A binder for this site has to cover greasy and aromatic side chains while accommodating the hydroxyl groups and charges around them. Burying a nonpolar surface usually pays, but burying a polar group without a partner costs energy, and here the two kinds of chemistry sit close together. The target is a nuclear transport factor 2 family protein from Pseudomonadota, and the binder is a helical miniprotein of 70 residues. Every structure and binding effect described here is inferred by computation, not observed in an experiment.

Target sequence: MNKIKLLSITMTLFTFFLPALSYADALTGKEYQAVVKTAYDYFNGAANGDQALLANAFDMEFGDVKMITVNKDTAKETIKTVPLKAFSSYFTKATKDTWVANILSVDIVDDKMAMVKLDFDTPKTHYIDYLVMYKRENGWRIVNKTFVAKKK

Starting binder: MTYREKVKKILKEVKRRMEAGEDVDDLVKQLKEIAREAKRAKATDHIEPLITILLFFIEQGDTDALDPPL

In the starting model, the binder's third helix lies against the target's Met67, Val82, Phe87, Tyr90 and Phe147. The following loop and fourth helix reach the target's Lys124, Thr125 and Tyr127, then run back past Tyr90. Each variant is made from the best design so far and compared with it.

## Q60D

The thing to know about Q60D is that it is predicted to weaken the interaction with the target. The binder's Gln60, in the third helix, rests against the target's Ala149 and forms a backbone hydrogen bond with Lys151. With aspartate there, the model cannot place the binder with confidence. A negative charge near a lysine sounds attractive, but aspartate is shorter, less suited to a helix and probably costlier to strip of water.

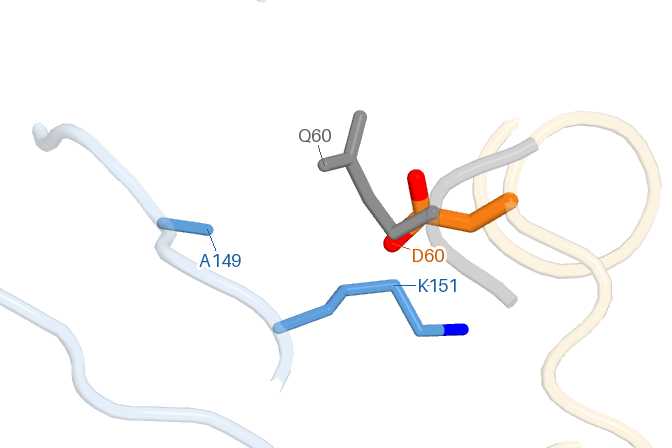
Q60D beside the target's Ala149 and Lys151, with the old side chain in gray, the new one in orange and target residues in blue. In every panel, a dashed line is a polar contact in that particular model; the text goes by what most predictions agree on, which may be fewer bonds.

## F56A and D64Q

For the variant combining F56A and D64Q, the computed verdict is detrimental. The binder's Phe56, in the third helix, packs against the target's Met67 and Phe147. Asp64, in the binder's fourth helix, touches the target's Lys124 but sits near the like-charged Asp97. The variant has no reliable docked position. Losing the aromatic ring plausibly leaves a gap, though the two changes cannot be judged separately.

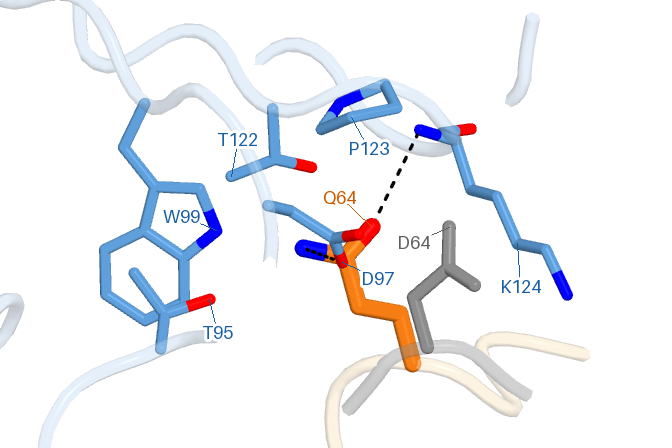
D64Q with nearby target residues, including Asp97, Trp99 and Lys124.

## D23S

D23S yields a binder predicted to be about equivalent to the best design so far. Neither aspartate nor serine holds a lasting contact with the target from this loop position, which may be why the charge is dispensable. The binder's Pro69 picks up contact with the target's Tyr90, without evident benefit, and the change is not kept.

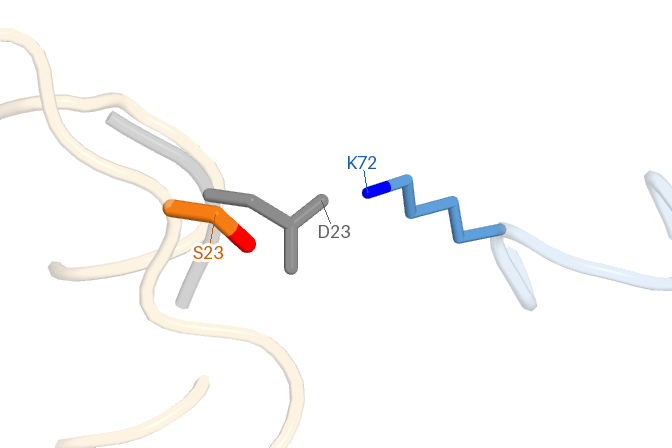
D23S and the target's Lys72.

## T44K

T44K makes predicted binding essentially no different. The binder's Thr44 sits in the loop before the third helix, clear of the target, and the longer, positive lysine finds no partner either. Threonine stays.

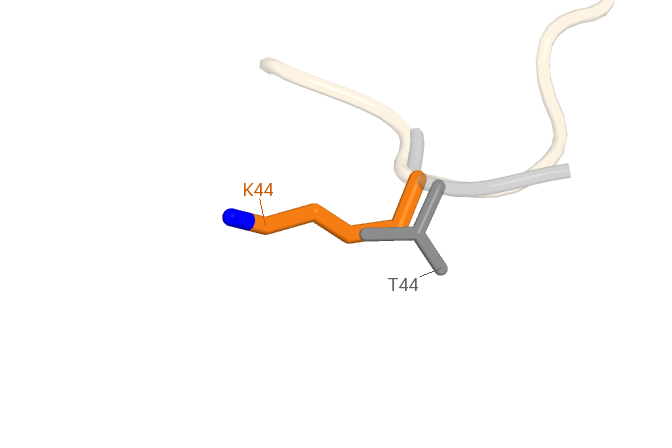
T44K, with no target residue close enough to be drawn.

## D62K and D64A

Versus the best design so far, the variant with D62K and D64A is predicted to bind far worse. From the loop after the third helix, the binder's Asp62 hydrogen-bonds to the target's Thr125 and Tyr127, while Asp64 lies against Lys124. With both replaced, no dependable arrangement of the complex emerges. The pair removes two negative charges and adds a positive one near the target's Lys124, a likely source of trouble, but neither change can be blamed alone.

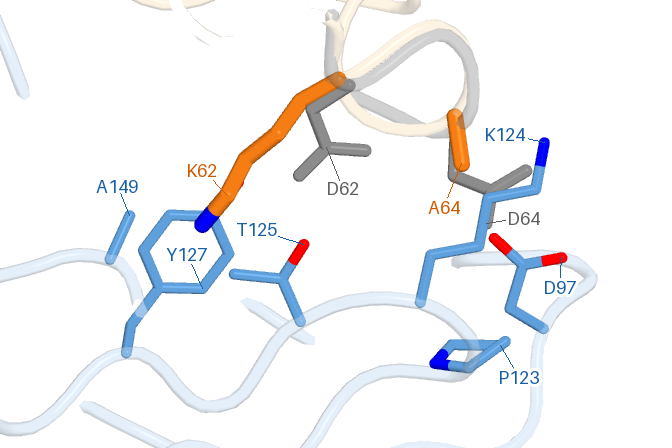
D62K and D64A laid onto the earlier design's pose, near the target's Asp97, Lys124, Thr125 and Tyr127.

## D67E

Bottom line on D67E: predicted binding is about the same. The binder's Asp67, in the fourth helix, forms a salt bridge with the target's Lys96. Glutamate keeps the charge but makes no persistent contact, while the binder's Pro69 gains contact with the target's Tyr90. The bridge may be worth little, as is common where water competes for the charges. The starting design remains the best so far.

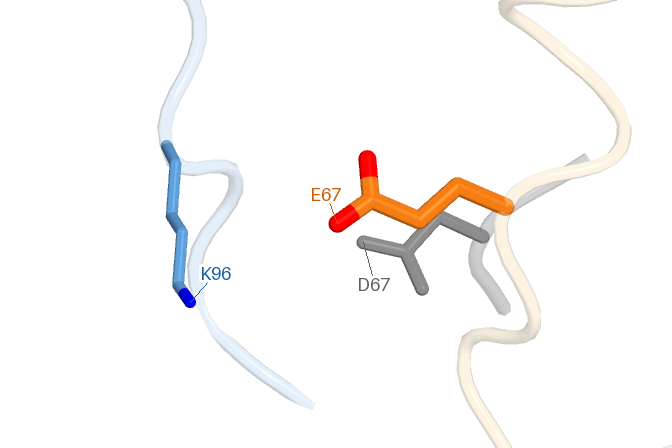
D67E and the target's Lys96.

## K15I and T52S

Taken together, K15I and T52S are predicted to leave the interaction with the target much as it was. Position 15, in the binder's first helix, stays out of the interface with either residue. The binder's Thr52, in the third helix, packs against the target's Lys80 and Val82, whereas serine only grazes Met67 and Val82. Threonine's methyl group seems expendable, at least in this pairing. Neither change is kept.

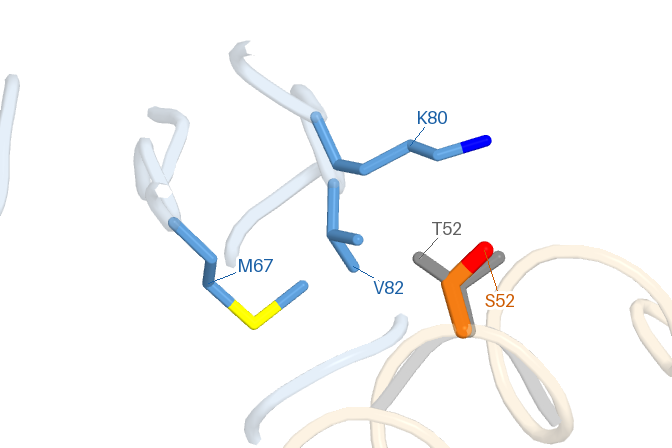
T52S among the target's Met67, Lys80 and Val82.

## F57H

The computed verdict on F57H is beneficial. The binder's Phe57, in the third helix, packs against the target's Tyr90 and Tyr127. Histidine keeps the packing on Tyr90 and adds a hydrogen bond to it. A smaller ring with polar nitrogens plausibly suits tyrosine neighbours, which offer both an aromatic face and a hydroxyl.

The gain comes even though the binder's Gln60 loses its backbone hydrogen bond with the target's Lys151, and Asp62 loses its bond to the target's Tyr127. F57H is carried forward.

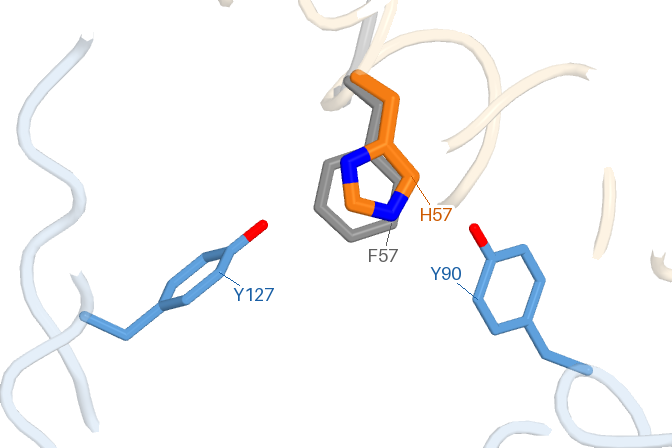
F57H with the target's Tyr90 and Tyr127.

## D62R

D62R, applied to this binder, yields a far looser predicted complex. The binder's Asp62 hydrogen-bonds to the target's Thr125, and arginine bonds to Tyr127 instead. This time the position changes alone, so the loss belongs to it. Both variants with a long, positive residue here fare badly, suggesting that a short, negative side chain better suits the spot beside the target's Lys124.

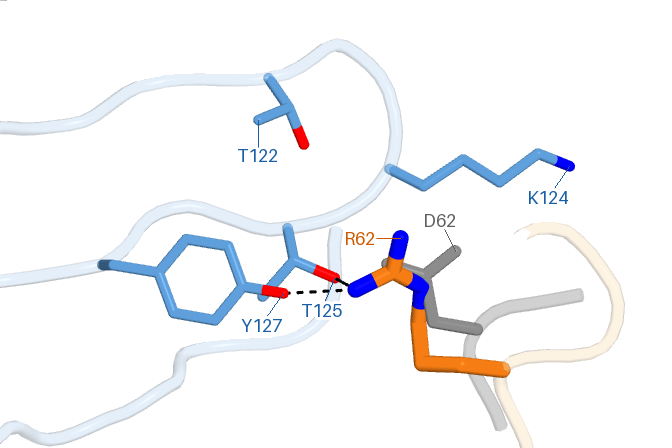
D62R near the target's Thr122, Lys124, Thr125 and Tyr127.

## F56W

F56W makes predicted binding weaker. The binder's Phe56 now lies against the target's Met67, Phe147 and Ala149. Tryptophan keeps these contacts, reaches Tyr127 and hydrogen-bonds to the backbone of Ile68. Elsewhere, though, the binder's Asp25 loses touch with the target's Lys72, and Asp62 lets go of the target's Thr125. The larger ring may improve its own surroundings by nudging the rest of the binder out of place.

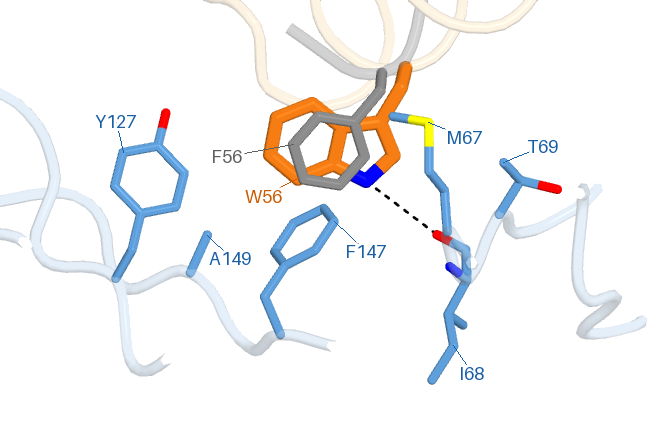
F56W among the target's Met67, Ile68, Tyr127, Phe147 and Ala149.

## T63W

Versus the best design so far, T63W is expected to bind worse. The binder's Thr63, at the start of the fourth helix, hydrogen-bonds to the target's Lys124. Tryptophan merely brushes that lysine, and the bond between the binder's Asp62 and the target's Thr125 disappears too. A bulky ring appears to be a poor substitute for a small polar group here.

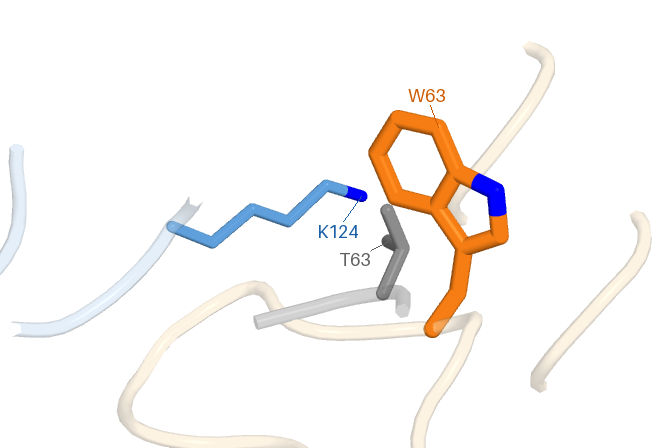
T63W and the target's Lys124.

## P49V

Bottom line on P49V: much poorer predicted binding. The binder's Pro49, early in the third helix, rests on the target's Ala86. Valine touches both Ala86 and Val82, but the binder's Thr52 loses its own contact with Val82, and Asp62 again parts from the target's Thr125. These shifts hardly explain so large a drop. Proline's rigid ring may help set the shape of the helix and its approach to the target.

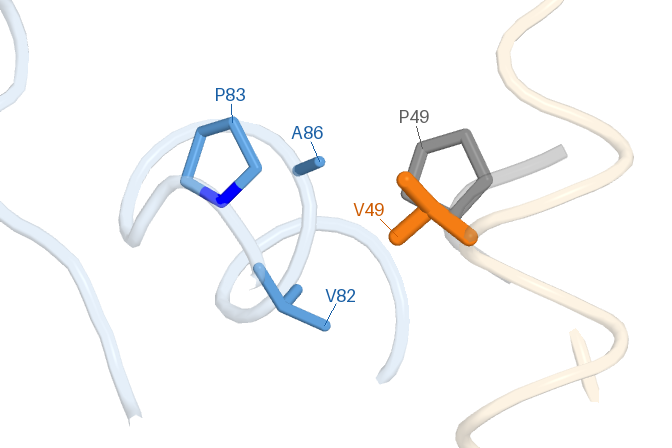
P49V beside the target's Val82, Pro83 and Ala86.

## I53K

The thing to know about I53K is that it greatly weakens the modelled interaction. The binder's Ile53, in the middle of the third helix, nestles among the target's Val82, Phe87 and Tyr90. With lysine, the prediction no longer settles on a trustworthy complex. The likely reason is that a charged group would have to shed its water to enter a greasy patch with no counter-charge.

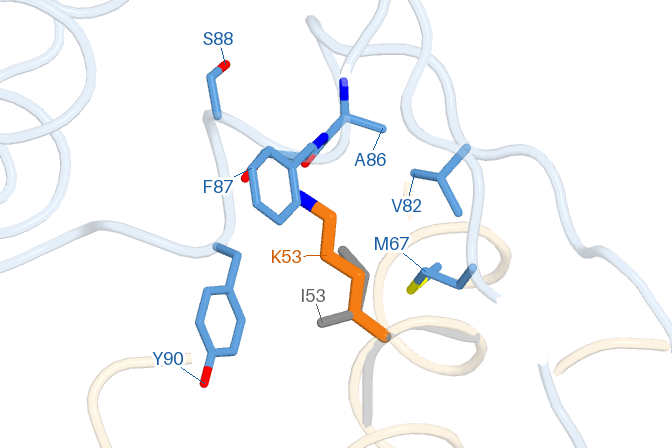
I53K laid onto the earlier design's pose, near the target's Met67, Val82, Phe87 and Tyr90.

## A65R

For A65R, the computed verdict is detrimental. The binder's Ala65, in the fourth helix, forms a backbone hydrogen bond with the target's Tyr90. Arginine preserves it and also leans on the target's Trp99. The contacts do not explain the loss, although confining a long, charged side chain may cost more than the added packing returns.

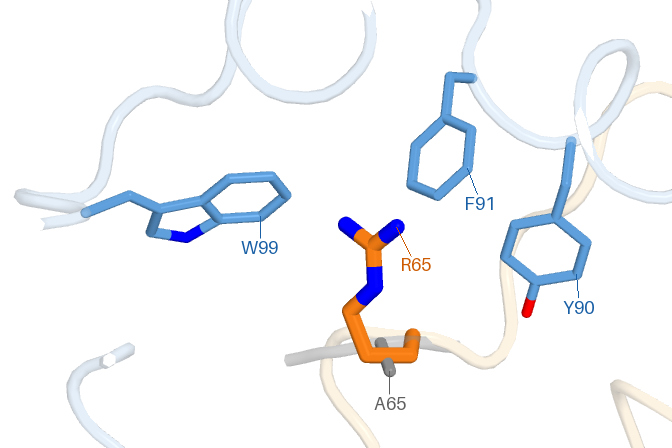
A65R with the target's Tyr90, Phe91 and Trp99.

## P69M

P69M yields a binder predicted to hold the target far more tightly. In the best design so far, the binder's Pro69, near the end of the chain, packs against the target's Tyr90, and methionine does the same. The visible differences lie elsewhere. The binder's His46 meets the target's Lys85, His57 gains packing on the target's Tyr127, and Gln60 recovers its backbone hydrogen bond with the target's Lys151. Meanwhile, the binder's Asp25 loses contact with the target's Lys72.

Methionine's flexible, sulfur-containing side chain suits aromatic rings, and removing proline frees the backbone. Either could help the whole binder settle more closely. P69M joins F57H in the best design so far.

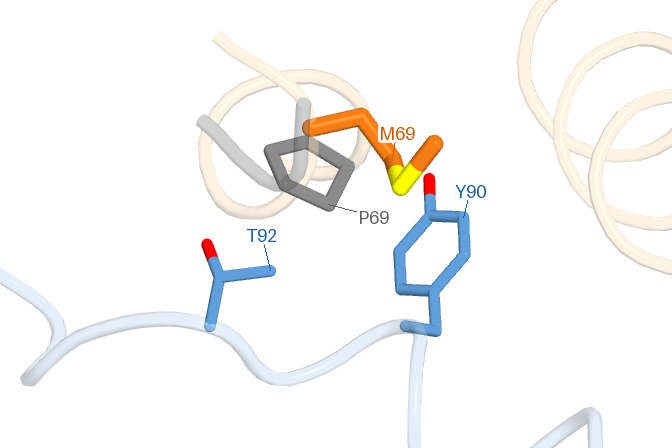
P69M beside the target's Tyr90 and Thr92.

## K32E

K32E makes no appreciable difference to predicted binding. Position 32, in the binder's second helix, has no sustained contact with the target before or after the charge reversal. The binder's His46 slips off the target's Lys85, which suggests that this contact matters little by itself. The change is not kept.

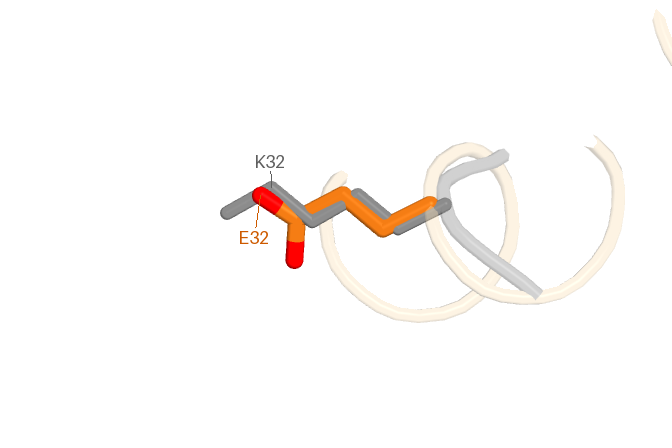
K32E, with no target residue near enough to be drawn.

## A43S and L54I

Versus the best design so far, the variant with A43S and L54I is predicted to bind better. Position 43 lies in a binder loop, and neither alanine nor serine engages the target. In the third helix, the binder's Leu54 packs against the target's Tyr90, which isoleucine only skims. Further along, the binder's Glu59 gains packing on the target's Thr69, and Gln60 on the target's Ala149. The helix may be seated a little differently, but neither change can claim the credit alone. Both are kept.

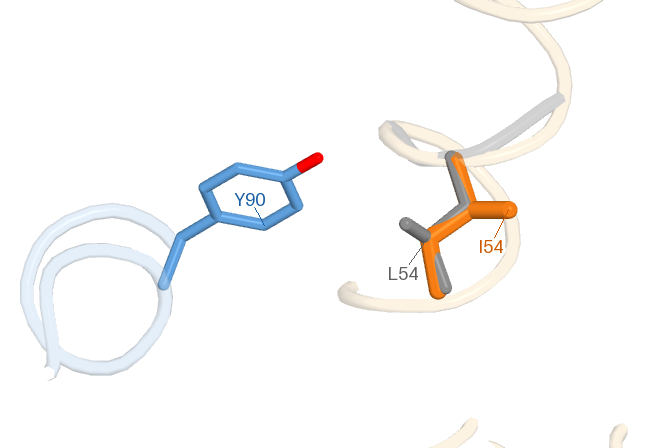
L54I and the target's Tyr90.

## What this target wants

The best design overall carries A43S, L54I, F57H and P69M. Its interface is modelled with confidence, and it is predicted to bind far better than the starting design.

Final binder: MTYREKVKKILKEVKRRMEAGEDVDDLVKQLKEIAREAKRAKSTDHIEPLITIILFHIEQGDTDALDPML

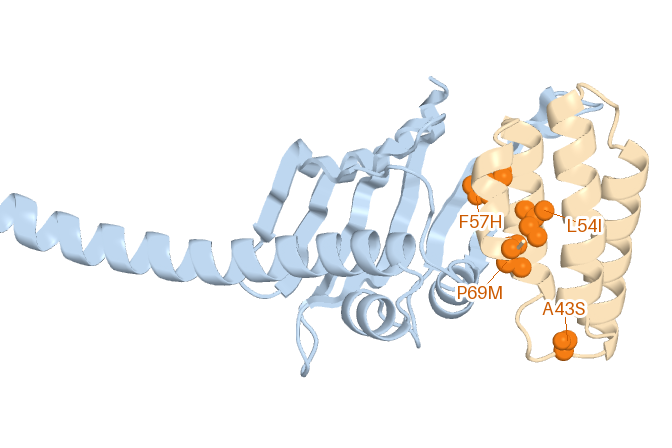
The final complex, with the target in pale blue, the binder in pale orange and side chains that differ from the start as orange spheres.

The predictions favor a closely fitted nonpolar core on the binder's third helix. That means proline at 49 against the target's Val82 and Ala86, isoleucine at 53 among Val82, Phe87 and Tyr90, and phenylalanine at 56 against Met67, Phe147 and Ala149.

The target's Tyr90 is the hub, touched by the binder's Leu50, Ile53, His57, Ala65, Pro68 and Met69. Here the models prefer flexible methionine to proline at 69, and histidine to phenylalanine at 57. In the final model, that histidine packs against the target's Tyr90 and Tyr127 without its earlier hydrogen bond, so its advantage may lie partly in size and fit.

Around the rim, the predictions favor keeping the binder's neutral Gln60 by the target's Ala149 and Lys151, negative Asp62 by Thr125, and small, polar Thr63 by Lys124. The binder's Asp64 ends up in a salt bridge with that lysine, though it is never changed alone. Binder positions 23, 32, 44 and 67 tolerate the changes tried.

The models disfavor a charge at binder position 53, a positive residue at 62, aspartate at 60, valine at 49 and extra bulk at 56, 63 or 65. Several of those changes add local contacts and still lower predicted binding, so a side chain is best judged by how the whole interface sits around it.